# Exploring a minibinder for a UPF0235 protein

The starting design is a 94-residue minibinder that meets its target with two strands and a helix. The target is the UPF0235 protein HQ492_10785 from Chromatiales, possibly just one domain of it. All structures and binding effects here are predicted by computer, not measured in a lab.

Target: MSVRVHPRARHDEVVGVKDGHLHIRTTVPPTDGKANKAVTRMLADYLKIAPSRLTLLRGDSQRNKQFLIRV

Starting binder: DNKNPLFFEVIIDKKLITKDELKEIIEKVIEKEGASDGVSVRVEPVEEKGKENELNLEISKLKSVDDKILQRVLSKVLKELEPYNVLFLLNIPQ

Predicted structure:
């Protein structure tokens, strides 16, 4: 699953799907490890699964992130 | 071009679920959420030896349909697939 992160937003928000990406806004910088944790938690809440079921595979320090989802 | 697709690679255990059963489960969720006219699913096998358990999955929403509807569909699909030990890997669009 591909996620596009919009950093330094005024609010944390899952925006929606566009151009094959789920767009997530976050208040944290994109290169901070805290941003990855925040995005993982937001995606887990969006999908209504435990955060432990998500693994970030690509884009650790980038805006485009790829996730593995274990159901 | 009136749709917003999400792409997944999916790994199934064929002892637990087939491609057709996976597609049917997703279609039933879409129907139960009242989204049949605005959300669609496409499931295709990966046509490669050694990848018999891998599928290309596309779940698409019309741009006019509320993103919260897609969210509900995705959440319920994941819940319905829990017994089948399905793995989802998001495709990077080209």
């Amino acid at each position: 699953m591909s996620v596009r992160v919009h950093p330094r937003a005024r609010h944390d928000e899952v925006v929606g799907v566009k151009d094959g990406h789920l767009h997530i806004r976050t208040t944290v910088p994109p290169t901070d490890g805290k941003a990855n944790k925040a995005v993982t938690r937001m995606l887990a809440d969006y999908l209504k699964i435990a955060p432990s079921r998500l693994t970030l595979l690509r884009g650790d320090s980038q805006r485009n992130k790829q996730f593995l989802i274990r159901v | 071009d009136n749709k917003n697709p999400l792409f997944f690679e999916v790994i199934i255990d064929k002892k637990l679920i087939t491609k057709d059963e996976l597609k049917e489960i997703i279609e039933k969720v879409i129907e139960k959420e009242g989204a049949s006219d605005g959300v669609s699913v496409r499931v295709e096998p990966v046509e490669e030896k050694g990848k018999e358990n891998e599928l290309n999955l596309e779940i698409s929403k019309l741009k006019s349909v509320d993103d919260k509807i897609l969210q509900r569909v995705l959440s319920k699909v994941l819940k319905e697939l829990e017994p089948y030990n399905v793995l989802f890997l998001l495709n990077i669009p080209q």

The binder's strand 1 lies against the target's Met1, Val17 and His21. Helix 2 covers target residues Tyr46 to Lys48, while strand 4 forms backbone hydrogen bonds with the target's Ile69 and Gln66. Each round makes swaps in the best design so far, the parent.

## Round 1: N91W

The binder's Asn91, on strand 4, only grazes the target's Met1, Ser2 and Gln66. After N91W, the binder is predicted to hold on about as tightly as the parent.

Tryptophan reaches target residues Arg58 and Asn64 to Gln66, but binder Leu78 loses target Ile69. The changes may cancel, and the parent stays.

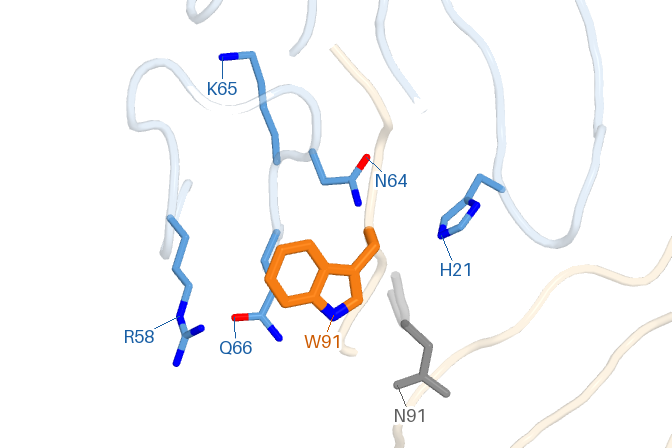
N91W near target Arg58 and Asn64 to Gln66, with the old binder overlaid on the new pose: old side chain gray, new orange, target blue. Throughout, dashed lines are the polar contacts of just the one model drawn; only those that persist from model to model count as bonds in the text.

## Round 2: L6F + L87K

Binder Leu6, on strand 1, rests against target Val17 and His21, and Leu87, on strand 4, against target Arg70. These swaps undermine the modelled interaction and are dropped.

Phe6 keeps Val17 but trades His21 for Gly20, while Lys87 shifts to target Leu68. A poorly fitting ring or a positive charge near Arg70 could be responsible.

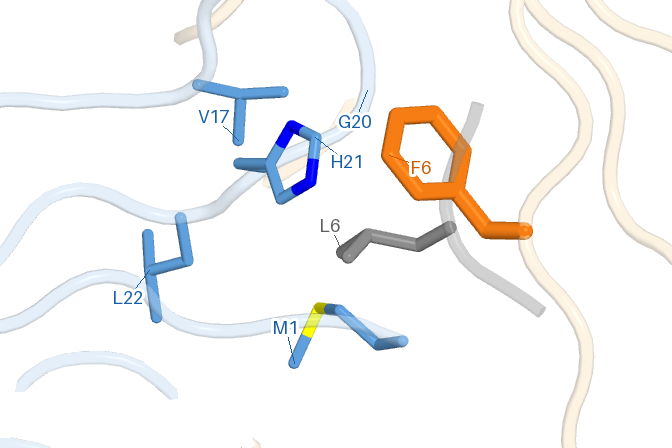
L6F beside target Val17, Gly20 and His21.

## Round 3: L6S

Binder Leu6, which touches target Val17 and His21, now changes alone. After L6S, the binder is expected to bind more loosely.

Serine touches target Met1 instead, and backbone hydrogen bonds to target Val17 and Val71 disappear. It is probably too small and polar to cover this patch, so leucine stays.

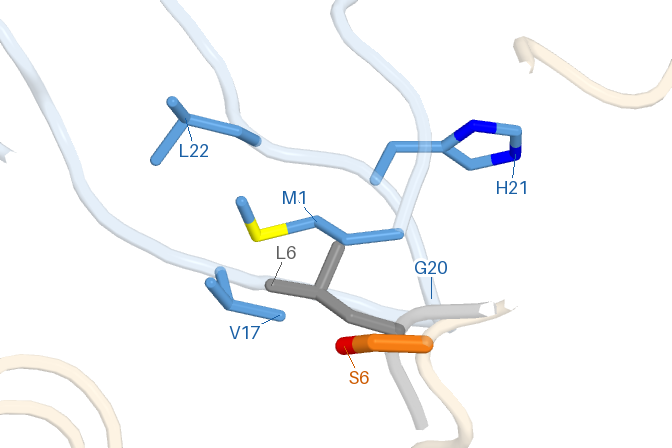
L6S with target Met1, Val17 and His21.

## Round 4: L70E + L78I

On the binder's helix 2, Leu70 touches target Val17, and Leu78 sits among target Leu47, Ile69 and Val71. The L70E + L78I variant is predicted to bind less strongly and is set aside.

Ile78 keeps the same partners, but Glu70 only brushes Val17. A charge suits that nonpolar spot poorly, though isoleucine's different branching could also matter.

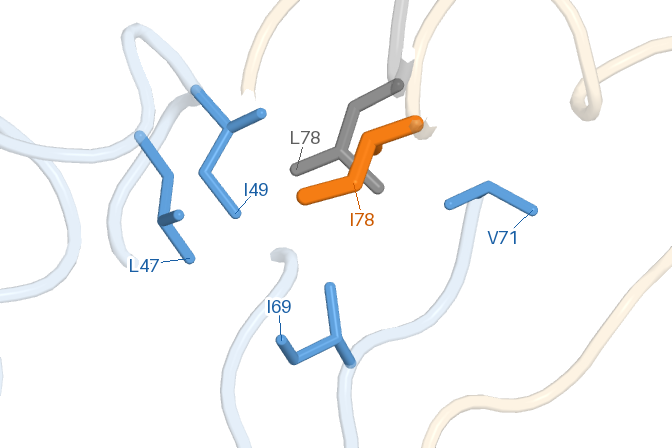
L78I among target Leu47, Ile49, Ile69 and Val71.

## Round 5: L87N + F88L

Binder Leu87 touches target Arg70. Its neighbor Phe88 pairs its backbone with target Ile69 and leans on Ile69 and Val71. After both swaps, the binder is expected to hold on more tightly, and it becomes the parent.

Asn87 still touches Arg70, and Leu88 keeps the backbone bond with less side-chain contact. Binder Asp67 gains a hydrogen bond to the backbone of target Val17. The binder may settle better, but neither swap can take sole credit.

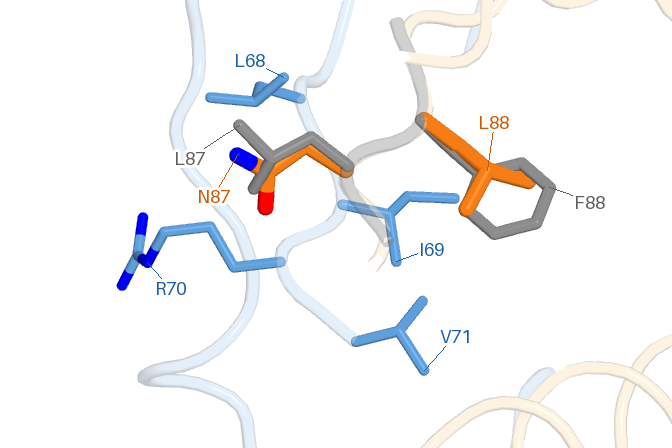
L87N + F88L alongside target Leu68 to Val71.

## Round 6: D67E

Binder Asp67, on helix 2, touches target Gly16 and bonds to the Val17 backbone. D67E leaves the predicted interaction essentially undisturbed.

The longer acid makes the same contacts, so it seems to offer nothing extra. Aspartate stays.

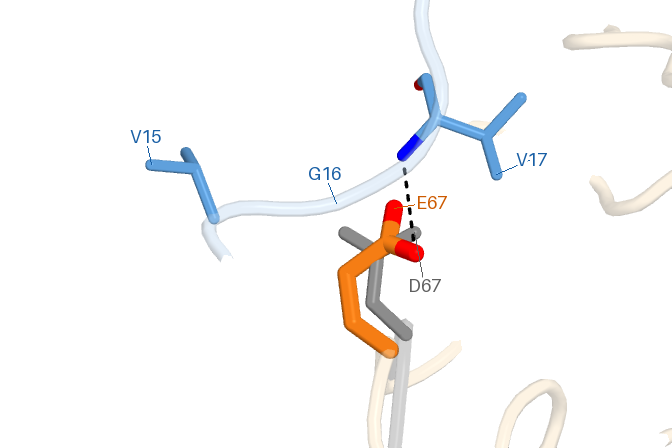
D67E beside target Val15, Gly16 and Val17.

## Round 7: L78A + L89V

Binder Leu78 now contacts target Leu47, Ile49 and Ile69, while Leu89 lies against target Gln66 and Leu68. After these swaps, the binder is predicted to bind far more loosely, and both are discarded.

The model cannot place this binder reliably, so there are no new contacts to read. Shrinking two leucines may remove needed hydrophobic bulk.

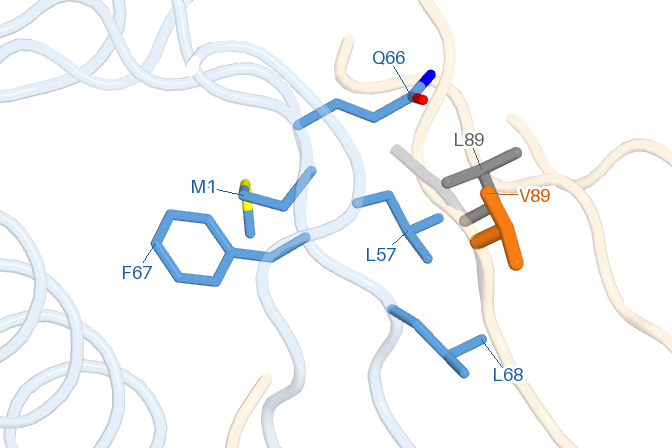
L89V with target Leu57, Gln66 and Leu68.

## Round 8: P93S

Binder Pro93, at the end of strand 4, touches target Gly20. The P93S variant is predicted to bind far more strongly and takes over as parent.

Ser93 forms backbone hydrogen bonds with target Leu22 and Ile24, touches His23 and bonds to Asn64. Binder Pro5 and Phe7 also gain backbone bonds to target Gly20. Proline lacks a backbone NH and disrupts strands, so replacing it probably lets strand 4 pair with target strands on both sides.

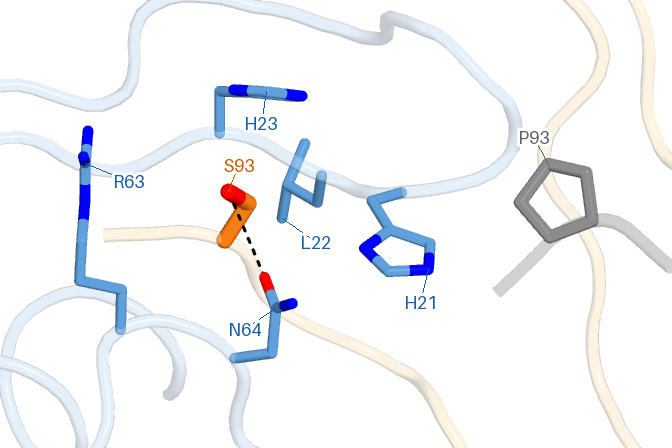
P93S near target Leu22, His23 and Asn64, with the old binder overlaid on the new pose.

## Round 9: Q94W

The binder's last residue, Gln94, hydrogen-bonds to target Thr26 and the backbones of Val28 and Arg63, and touches Pro30 and Val39. After Q94W, the binder is predicted to hold on more loosely.

The ring adds contact with target Val5, Pro7 and Ala35, but those hydrogen bonds vanish, as does binder Ser93's bond to target Asn64. Polar anchoring seems worth more than bulk here, and glutamine stays.

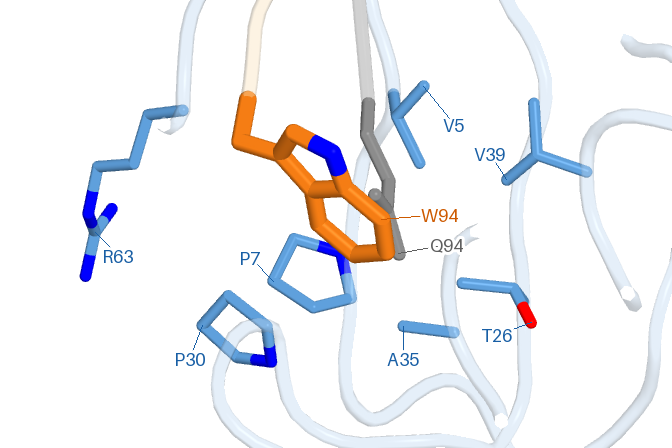
Q94W among target Val5, Pro7, Thr26, Pro30, Val39 and Arg63.

## Round 10: N87Q

Binder Asn87 touches target Leu68 and Arg70. With N87Q, the computed interaction is about the same.

Glutamine keeps Leu68 but loses Arg70, suggesting that contact is dispensable. The parent stays.

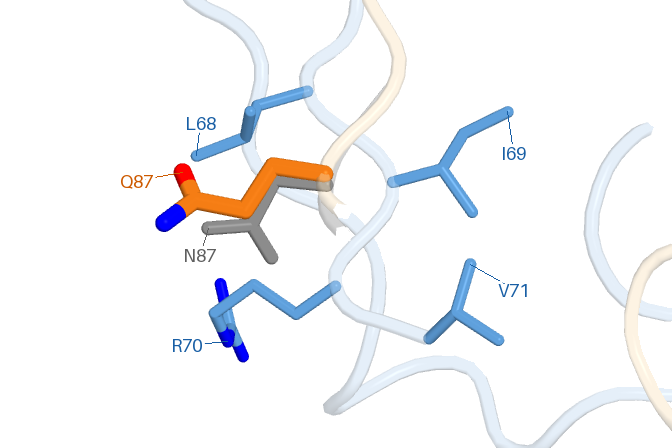
N87Q beside target Leu68 and Arg70.

## Round 11: E31D

Binder Glu31, on helix 1, has no lasting contact with the target. After E31D, the binder is expected to bind as before.

Aspartate keeps the charge and is also away from the interface. The swap is not kept.

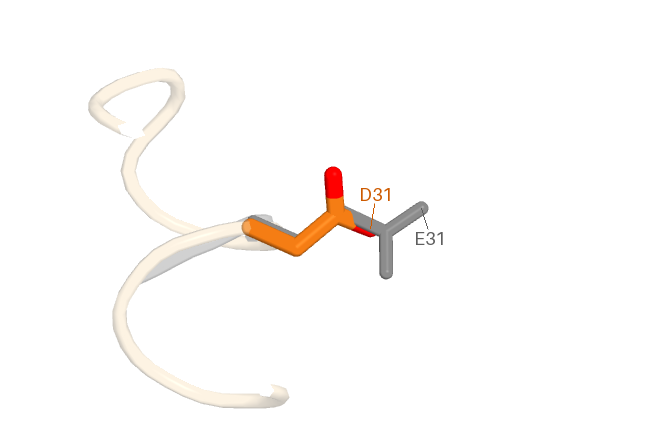
E31D, with no target residue close enough to draw.

## Round 12: D67Y

In this parent, binder Asp67 only skims target Val15 to Val17 and Tyr46. The D67Y variant is predicted to bind far less strongly and is dropped.

Tyr67 touches target Val14 and Tyr46 and bonds to the latter through its backbone, while binder Leu70 loses target Val17. The rigid ring may shift helix 2, though the contacts hardly explain so large a loss.

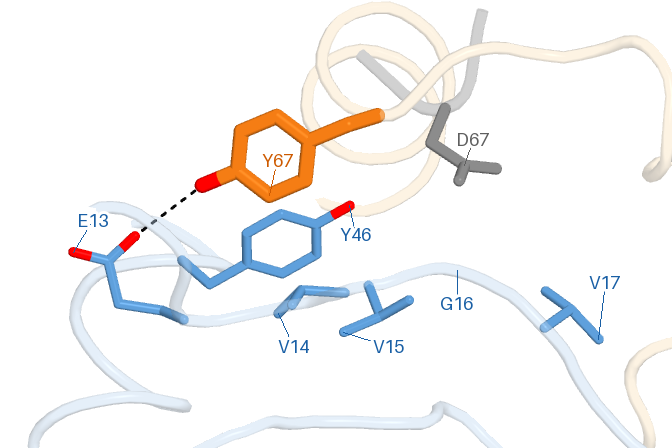
D67Y near target Val14, Val17 and Tyr46.

## Round 13: N87M

Binder Asn87, against target Leu68 and Arg70, changes again. After N87M, the binder is expected to hold on about as tightly as the parent.

Methionine touches the same residues, so polarity seems to matter little here. Asparagine stays.

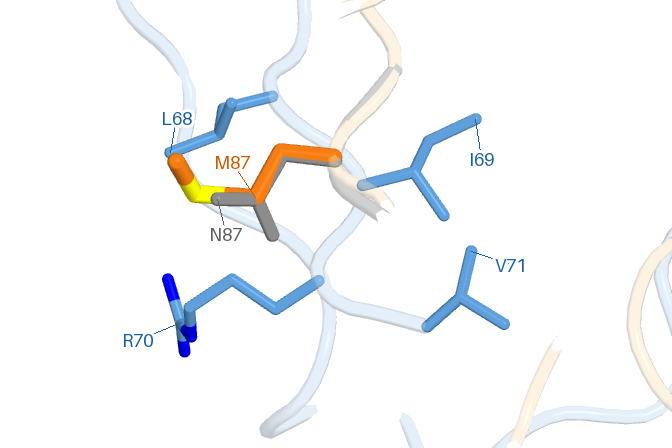
N87M beside target Leu68 and Arg70.

## Round 14: L88F + S93P

Binder Leu88 touches target Ile69 and Val71, and Ser93 pairs with target Leu22 and Ile24. Restoring the starting residues severely undermines the predicted interaction, so the parent stays.

Phe88 keeps leucine's contacts, but Pro93 merely touches target His21, and binder Phe7 loses its bond to target Gly20. Given round 8, proline is the likelier cause.

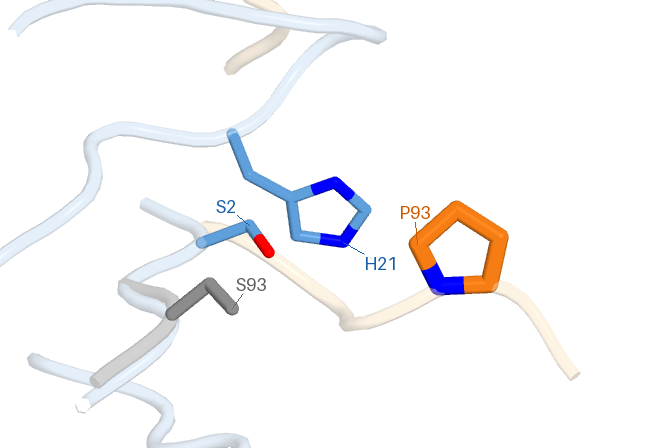
S93P near target Ser2 and His21, with the old binder overlaid on the new pose.

## Round 15: L89G

Binder Leu89 lies against target Gln66 and Leu68. After L89G, the binder is predicted to bind as before, and the swap is not kept.

Glycine just grazes target Phe67, and binder Glu9 replaces Asn91 as Gln66's hydrogen-bond partner. The leucine side chain looks dispensable, which casts suspicion on L78A in round 7, although that parent differed.

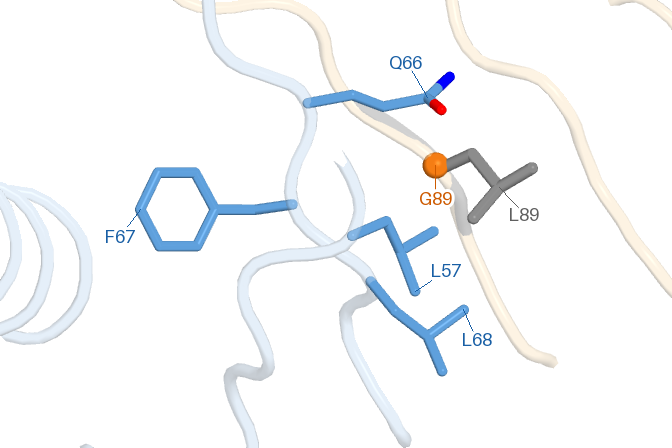
L89G with target Gln66, Phe67 and Leu68.

## Round 16: F7M + I92R

Binder Phe7 pairs with target Gly20. Ile92 nestles among target Leu22, Ile24, Leu43 and Phe67 and bonds to the Lys65 backbone. The F7M + I92R variant is expected to bind far less strongly and is discarded.

Neither new residue keeps a stable contact. Burying arginine's charge in that hydrophobic pocket would be costly, though F7M may contribute.

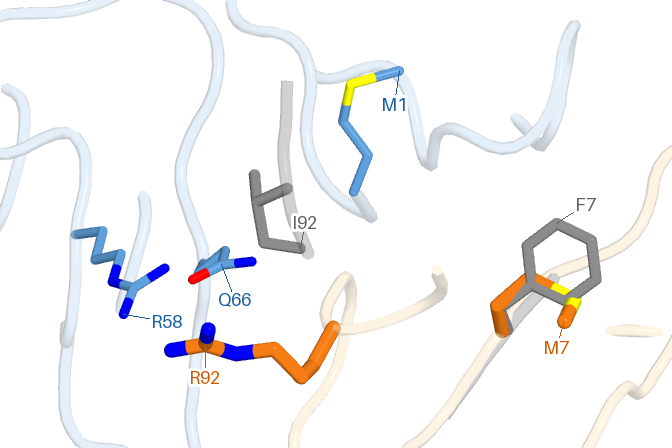
F7M + I92R with target Met1, Arg58 and Gln66, and the old binder overlaid on the new pose.

## Round 17: D67M + S93L

Binder Asp67 skims target Val15 to Val17 and Tyr46. Ser93 pairs with target Leu22 and Ile24 and contacts His23 and Asn64. After both swaps, the binder is predicted to hold on more tightly, and both are kept.

Met67 lies against Gly16 and Val17, with its backbone bonded to Tyr46. Leu93 preserves the strand pairing and touches target His21, His23 and Arg63. Added nonpolar contact at either position could explain the gain.

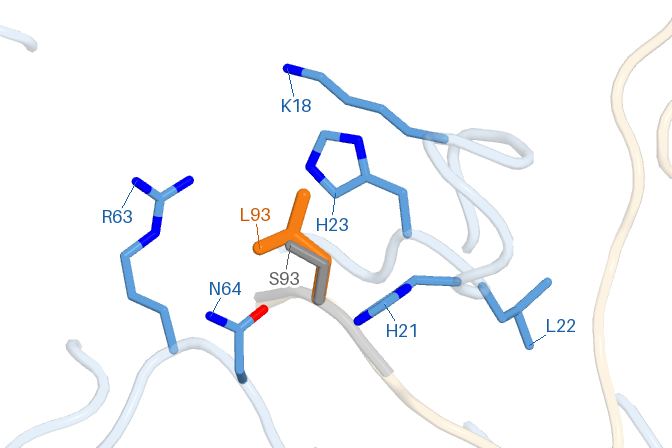
S93L among target His21, Leu22, His23 and Arg63.

## The final design

The round 17 design is the best overall, carrying D67M + L87N + F88L + P93L relative to the start. Its modelled interface is confident, and it is predicted to bind far better than the starting design.

Final binder: DNKNPLFFEVIIDKKLITKDELKEIIEKVIEKEGASDGVSVRVEPVEEKGKENELNLEISKLKSVDMKILQRVLSKVLKELEPYNVNLLLNILQ

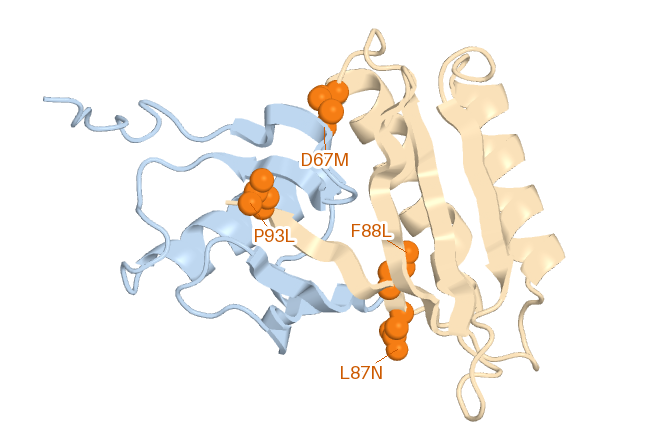
The final complex, with the target pale blue, the binder pale orange and side chains changed from the start as orange spheres.

## What this target wants

Above all, the predictions favor a binder whose strand 4 pairs with the target's strands along its length. Binder position 93 needs a free backbone NH, as serine and leucine provide, so avoid proline. They also favor hydrophobic Ile92 in the target's Leu22, Ile24, Leu43 and Phe67 pocket, and hydrogen-bonding Gln94 over tryptophan at the tip.

Elsewhere on the binder, they favor Leu6 against target Val17 and His21, rather than serine. Leu70, Leu78 and Leu88 look worth keeping and flexible Met67 looks suitable, though that evidence comes from paired swaps. Avoid tyrosine at 67, and be wary of a charge at 70 or 92 or a small residue at 78. Positions 87 and 89 appear more forgiving.